# Side-chain changes in a minibinder against an Enterococcus DUF7000 protein

The target is a DUF7000 domain-containing protein from Enterococcus.

Target sequence: MEKKLLDDIEVYRKFVFSESAICTTYETLMRFVSRLRSDLLKKTNQYRVGYLSPGYMDYTYFSFYDTHLRSKQLRFGIVLNHHQLQFELWVMAQNAEQQQIYWEKLKDLEWNQEKEAMPRYTVLDTVIEATPDFSDLDQLSDTILTKALAEAKRIYPFLG

Starting binder sequence: GKQEAQDVMQKLAFLFDLLMIVAGVSRDDVMQTQNELYNYMDNGNYDQAIELIMKKVDELKEKNKDNPLFTAVMKAVIKAADKMRKEIEKLQ

The predicted pose of the binder on its target:
Amino acid sequence: MEKKLLDDIEVYRKFVFSESAICTTYETLMRFVSRLRSDLLKKTNQYRVGYLSPGYMDYTYFSFYDTHLRSKQLRFGIVLNHHQLQFELWVMAQNAEQQQIYWEKLKDLEWNQEKEAMPRYTVLDTVIEATPDFSDLDQLSDTILTKALAEAKRIYPFLG
Amino acid sequence: GKQEAQDVMQKLAFLFDLLMIVAGVSRDDVMQTQNELYNYMDNGNYDQAIELIMKKVDELKEKNKDNPLFTAVMKAVIKAADKMRKEIEKLQ
């Protein structure tokens, strides 16, 4: 254990303390998700948009929802999955109790067909951009939001 | 008014995340707690957000009483929570 941690510390020092592409890219990704959130506010009249959750190099996300979803204790999330470097659309419940309740209602839907158990944080999730093209951030934002809103529209009738 | 309350709430949420990290809370439990917290924050249910935070502080306190870093962050969380309560009163 102690030797493995020391080896891992050396990897961390090698890649994180430099003015490396990793540190610069991480900042760019965080700023992009923040801009994505702002762009969603301009793109929709239906949804309110929640606070940005930065995560711990795993999931950076923000939610969107309307009065109907709020009354059901549900919300959508646009999620940057750092480990896969992809964008996902999530459906999240207020808490673990509501998550279990909605999982039982939604587990047989098309988005859940390949899931053998309730996901850790969601009641439904899908990839909306598996290979984001960061060469044009304005175009990427528009692509992500267009796909997210289209997929949300497909899911919405099943959310009560 | 509302901007100050939002700023204070976000700073409180950051300090609370730091507290959970210092206490060694598992990543899964941090994520579950964050989901619940952000739902309250997104809905403007700041009293419930504070209640969630302080309940978790109480759960972690005894196990971490001999960790001076935990104690320092905990005091900052409590102070930020008190400031947030004052901001809530201003909104009323």

All structures and outcomes here are computed predictions, and none has been tested at the bench.

## Step 1: N35I

N35, on the binder's second helix, hydrogen bonds to target R75 and to the backbone of target A93. For the N35I variant, binding to the target is predicted to improve greatly, and it becomes the incumbent, the design that further mutations build on.

Isoleucine gives up the side-chain hydrogen bonds, keeps the backbone one to R75, and settles against target M92 and Y121. Covering these nonpolar side chains is probably worth more than the lost polar contacts.

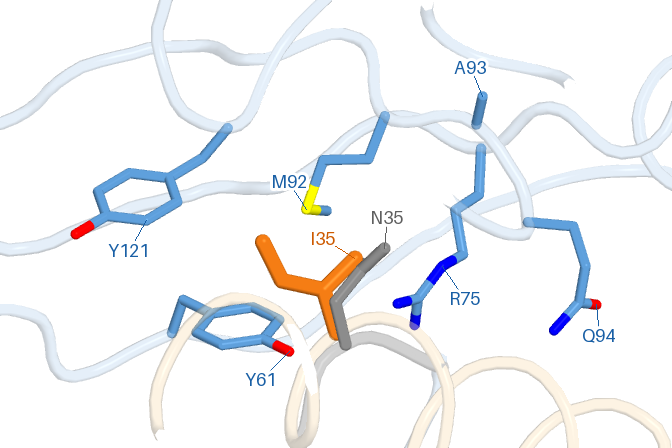
N35I with target R75, M92, A93 and Y121, showing the old side chain in gray, the new one in orange and target residues in blue. The close-ups each come from a single predicted structure, whose polar contacts are dashed; the description keeps to bonds found in a majority of the models.

## Step 2: N39G

One turn along, binder N39 rests against target R75 and Q94. Variant N39G behaves in the calculations as an improved binder and takes over as the incumbent.

Glycine only grazes those two residues. Since it usually costs helix stability, the gain suggests that asparagine fits poorly here, perhaps by crowding the target.

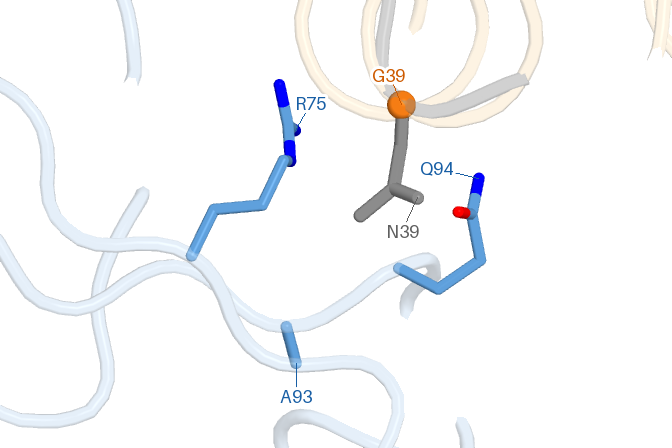
N39G beside target R75, A93 and Q94.

## Step 3: E36K

Binder E36 lies against target N95, and its backbone hydrogen bonds to target Q94. As modelled, E36K leaves the binder about as sticky toward the target as before, so the incumbent stays.

Lysine makes the same contacts, while binder Q10 gains a hydrogen bond to the backbone of target L52. Charge seems to matter little beside these neutral amides.

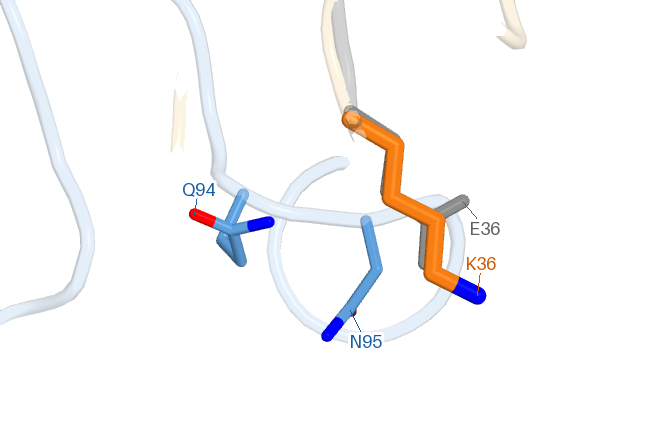
E36K next to target Q94 and N95.

## Step 4: R27K

In the incumbent, binder R27 leans on target Y56. For the R27K variant, predicted binding is essentially unchanged, and the mutation is not kept.

Lysine touches target D58 instead, and binder D17 picks up a hydrogen bond to Y56. One long, positive side chain apparently serves as well as the other.

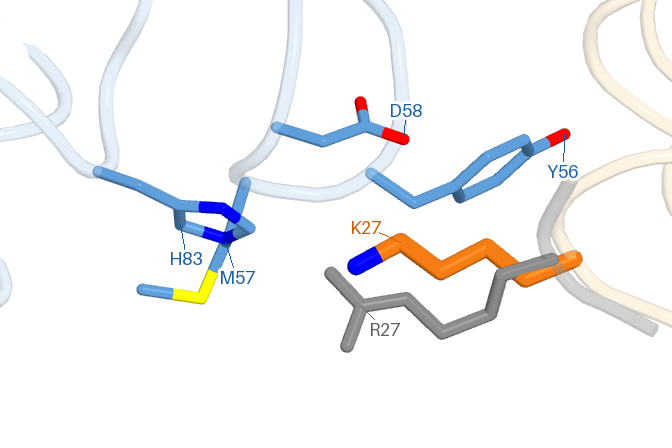
R27K with target Y56, M57, D58 and H83.

## Step 5: R27P

Proline now replaces the same binder arginine next to target Y56. Variant R27P is computed to be roughly equivalent to the incumbent, which stays.

Proline makes no lasting contact with the target, so the arginine's contribution looks dispensable. Its place early in the helix may explain why proline is tolerated.

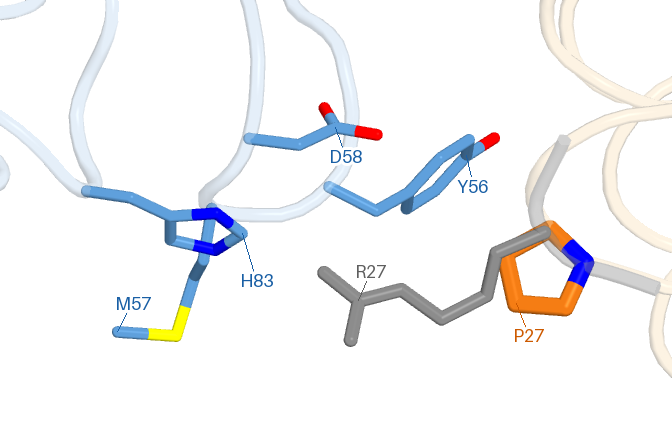
R27P near target Y56 and D58.

## Step 6: N43Q

Binder N43, toward the end of the second helix, touches target R70. In the prediction, N43Q makes the binder neither noticeably more nor less sticky, and asparagine is retained.

The longer amide reaches target Y65 as well as R70, but that extra contact seems to add little.

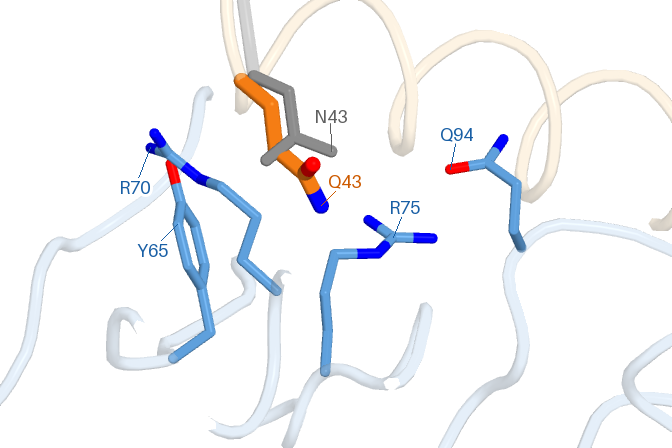
N43Q alongside target Y65 and R70.

## Step 7: D42F

Binder D42 forms a salt bridge with target R75 and hydrogen bonds to target S63 and the Y51 backbone. It also sits against target G50 and Y65, with a backbone hydrogen bond to the latter. For the D42F variant, binding is predicted to deteriorate sharply, and the incumbent stands.

The ring contacts target R48, V49, G50, S63, F64 and Y65, but the aspartate's polar bonds are gone. Binder N43 gains a hydrogen bond to Y65, while binder Q6, Y38 and Y46 all lose contact with target Y51. Most likely the site needs a small, charged acceptor, and the bulky ring also disturbs its neighbours.

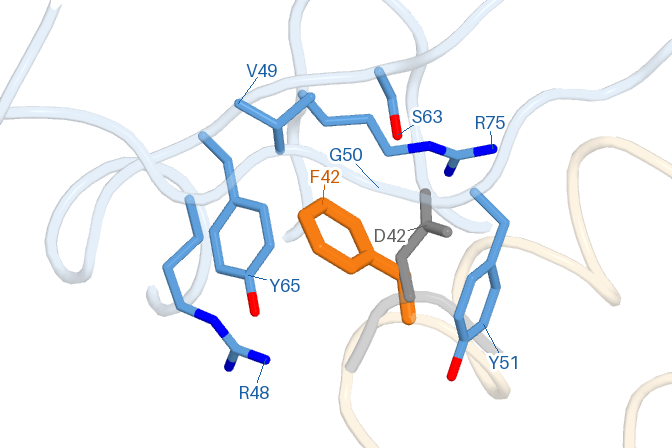
D42F among target R48, G50, Y51, S63, Y65 and R75.

## Step 8: M31Y, E36N and D42M

Binder M31 nestles among target Y59, Y61, W90 and Y121. Binder E36 touches target Q94 and N95, and binder D42 holds its polar network. The variant combining M31Y, E36N and D42M is modelled as a severely compromised binder and is dropped.

No reliable bound arrangement emerges, so there are no new contacts to read. Losing D42 is a plausible cause given step 7, though the three effects cannot be separated.

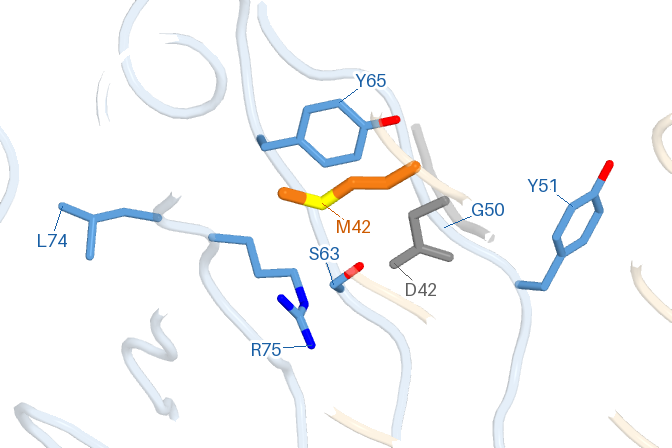
D42M with target Y51, S63, Y65 and R75.

## Step 9: D28S, Q34D and N45E

Binder D28 makes a salt bridge with target R120 and a hydrogen bond to target Y121. Binder Q34 only brushes target S53 and Y61, and N45, in a binder loop, has no stable partner on the target. Together, D28S, Q34D and N45E are predicted to render the binder stickier, and all three enter the incumbent.

S28 hydrogen bonds to R120 and touches Y121, D34 hydrogen bonds to S53 and Y61, and E45 forms a salt bridge with target R70. Binder D29 and Q32 also gain polar bonds to R120, and the backbone of binder N43 bonds to target Y65. The added polar pairing probably helps, but this step credits no single mutation.

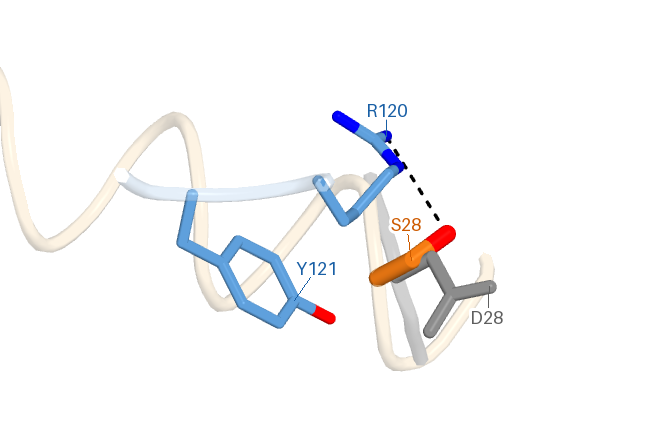
D28S beside target R120 and Y121.

## Step 10: S28D, M31R and G39S

Binder S28 contacts target R120 and Y121, binder M31 occupies the aromatic cluster, and binder G39 lies just within reach of target R70, R75 and Q94. For the variant with S28D, M31R and G39S, binding is expected to weaken, so the incumbent is kept.

D28 regains its salt bridge with R120, while binder D29 and Q32 lose their bonds to it. R31 pairs with target D58 but retains only Y121 from the cluster. S39 presses on Q94, which loses its hydrogen bond to the backbone of binder E36. Any of these shifts could contribute.

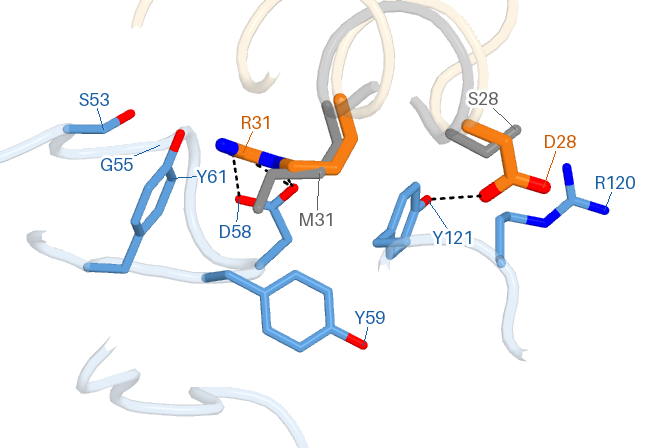
M31R and S28D with target D58, Y59, Y61, R120 and Y121.

## Step 11: S28D

This time only binder S28, which hydrogen bonds to target R120, changes. Variant S28D is predicted to bind much like the incumbent, and serine stays.

Aspartate again bonds to target R120 and Y121. Binder D29 loses its salt bridge, and binder Q32 shifts to the R120 backbone and Y121. The trade looks even, which suggests that the gain in step 9 comes from Q34D, N45E or both.

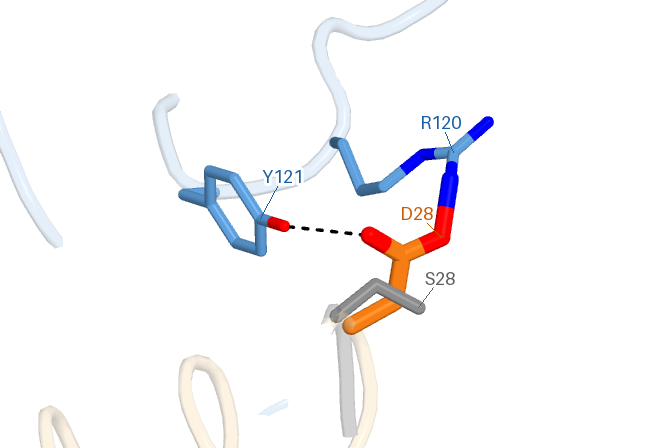
S28D next to target R120 and Y121.

## Step 12: E36W

Binder E36 still touches target N95 and bonds through its backbone to target Q94. In the model, E36W leaves stickiness about where it is, and the mutation is not adopted.

Tryptophan keeps the backbone bond and spreads over target Q94, N95 and A96, while binder Q32 gains contact with target Y121. With lysine also tolerated, side-chain identity seems unimportant here.

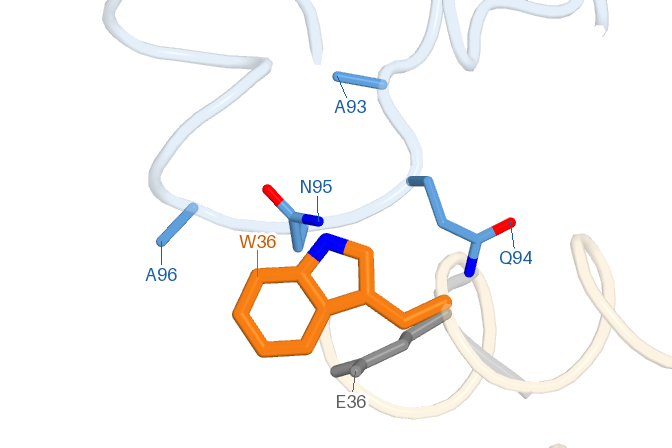
E36W against target Q94, N95 and A96.

## Step 13: Y46E

Y46, on the binder's third helix, hydrogen bonds to target Y51. For the Y46E variant, computed binding holds about level, and the incumbent remains.

Glutamate finds no lasting target partner, while binder Q10 gains a hydrogen bond to the backbone of target L52. The tyrosine's bond is probably either minor or compensated.

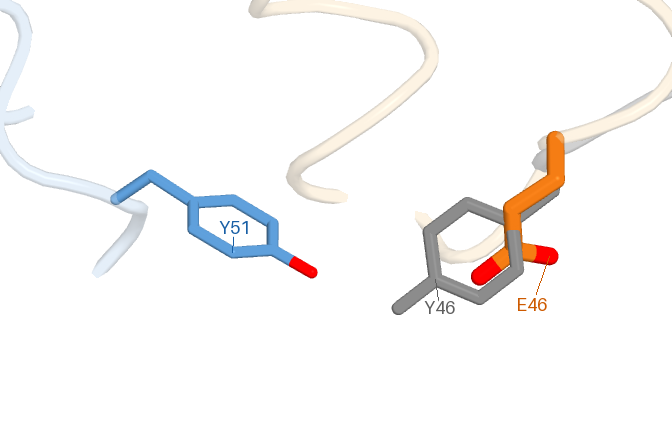
Y46E near target Y51.

## Step 14: M31R

Binder M31, surrounded by target Y59, Y61, W90 and Y121, now changes alone. Variant M31R behaves in the prediction as a near equal of the incumbent, so methionine is retained.

Arginine keeps Y59 and Y121 and adds a salt bridge with target D58, while binder I35 picks up Y61. These gains may offset the lost packing. Since neither M31R nor S28D hurts alone, the decline in step 10 points to G39S or to the combination.

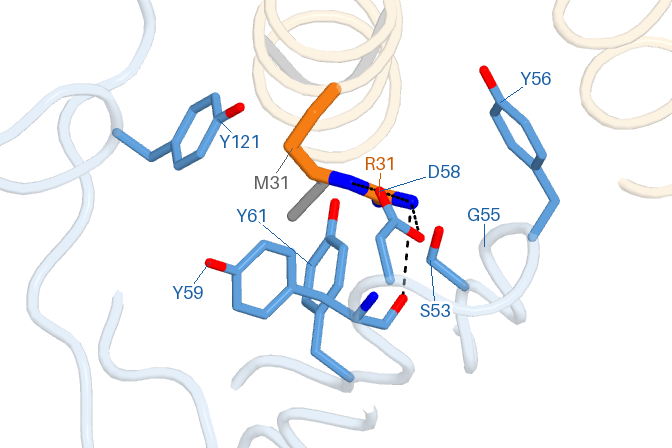
M31R among target D58, Y59, Y61 and Y121.

## Step 15: Q32G

Binder Q32 hydrogen bonds to target R120. As computed, Q32G makes the binder about as sticky as the incumbent and is not carried forward.

Glycine scarcely reaches target R120 and Y121. The lost bond may be redundant, because the incumbent also holds R120 through S28 and D29.

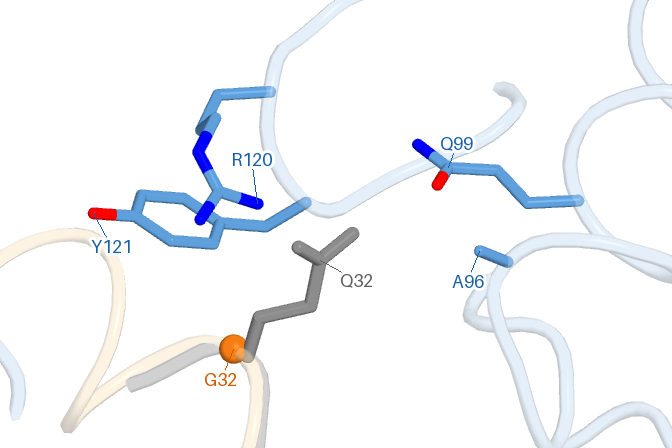
Q32G with target A96, Q99, R120 and Y121.

## The final design and what the target wants

The best design overall is the incumbent from step 9, carrying D28S, Q34D, N35I, N39G and N45E. It is predicted to bind far better than the start, with a confidently modelled interface.

Final binder sequence: GKQEAQDVMQKLAFLFDLLMIVAGVSRSDVMQTDIELYGYMDNGEYDQAIELIMKKVDELKEKNKDNPLFTAVMKAVIKAADKMRKEIEKLQ

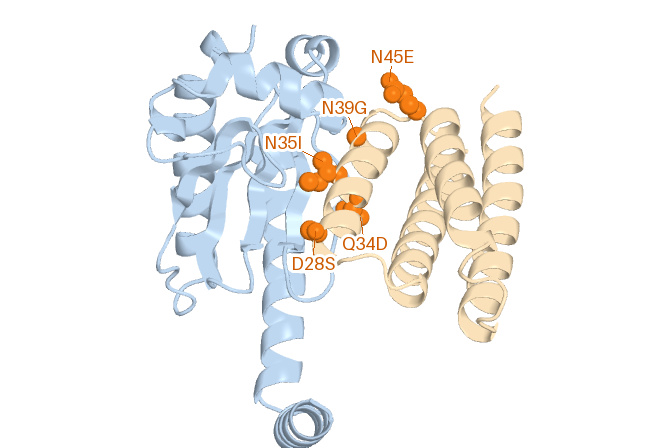
The whole final complex, with the target in pale blue, the binder in pale orange and side chains that differ from the start as orange spheres.

The predictions favor an interface carried by the binder's second helix. Position 35 does well with a hydrophobic side chain against target M92 and Y121, and position 39 with glycine beside target R75 and Q94. Position 42 calls for aspartate, linking target R75, S63 and the Y51 backbone. Acidic residues at 34 and 45, facing target S53 and Y61 and target R70 respectively, appear helpful, though they are only tested together.

Binder position 31 accepts methionine in the aromatic cluster or arginine reaching target D58. Positions 27, 28, 32, 36, 43 and 46 tolerate the single mutations tried, with no clear predicted gain. Above all, the predictions argue against a large hydrophobic residue at 42 and, more tentatively, against putting a side chain back at 39.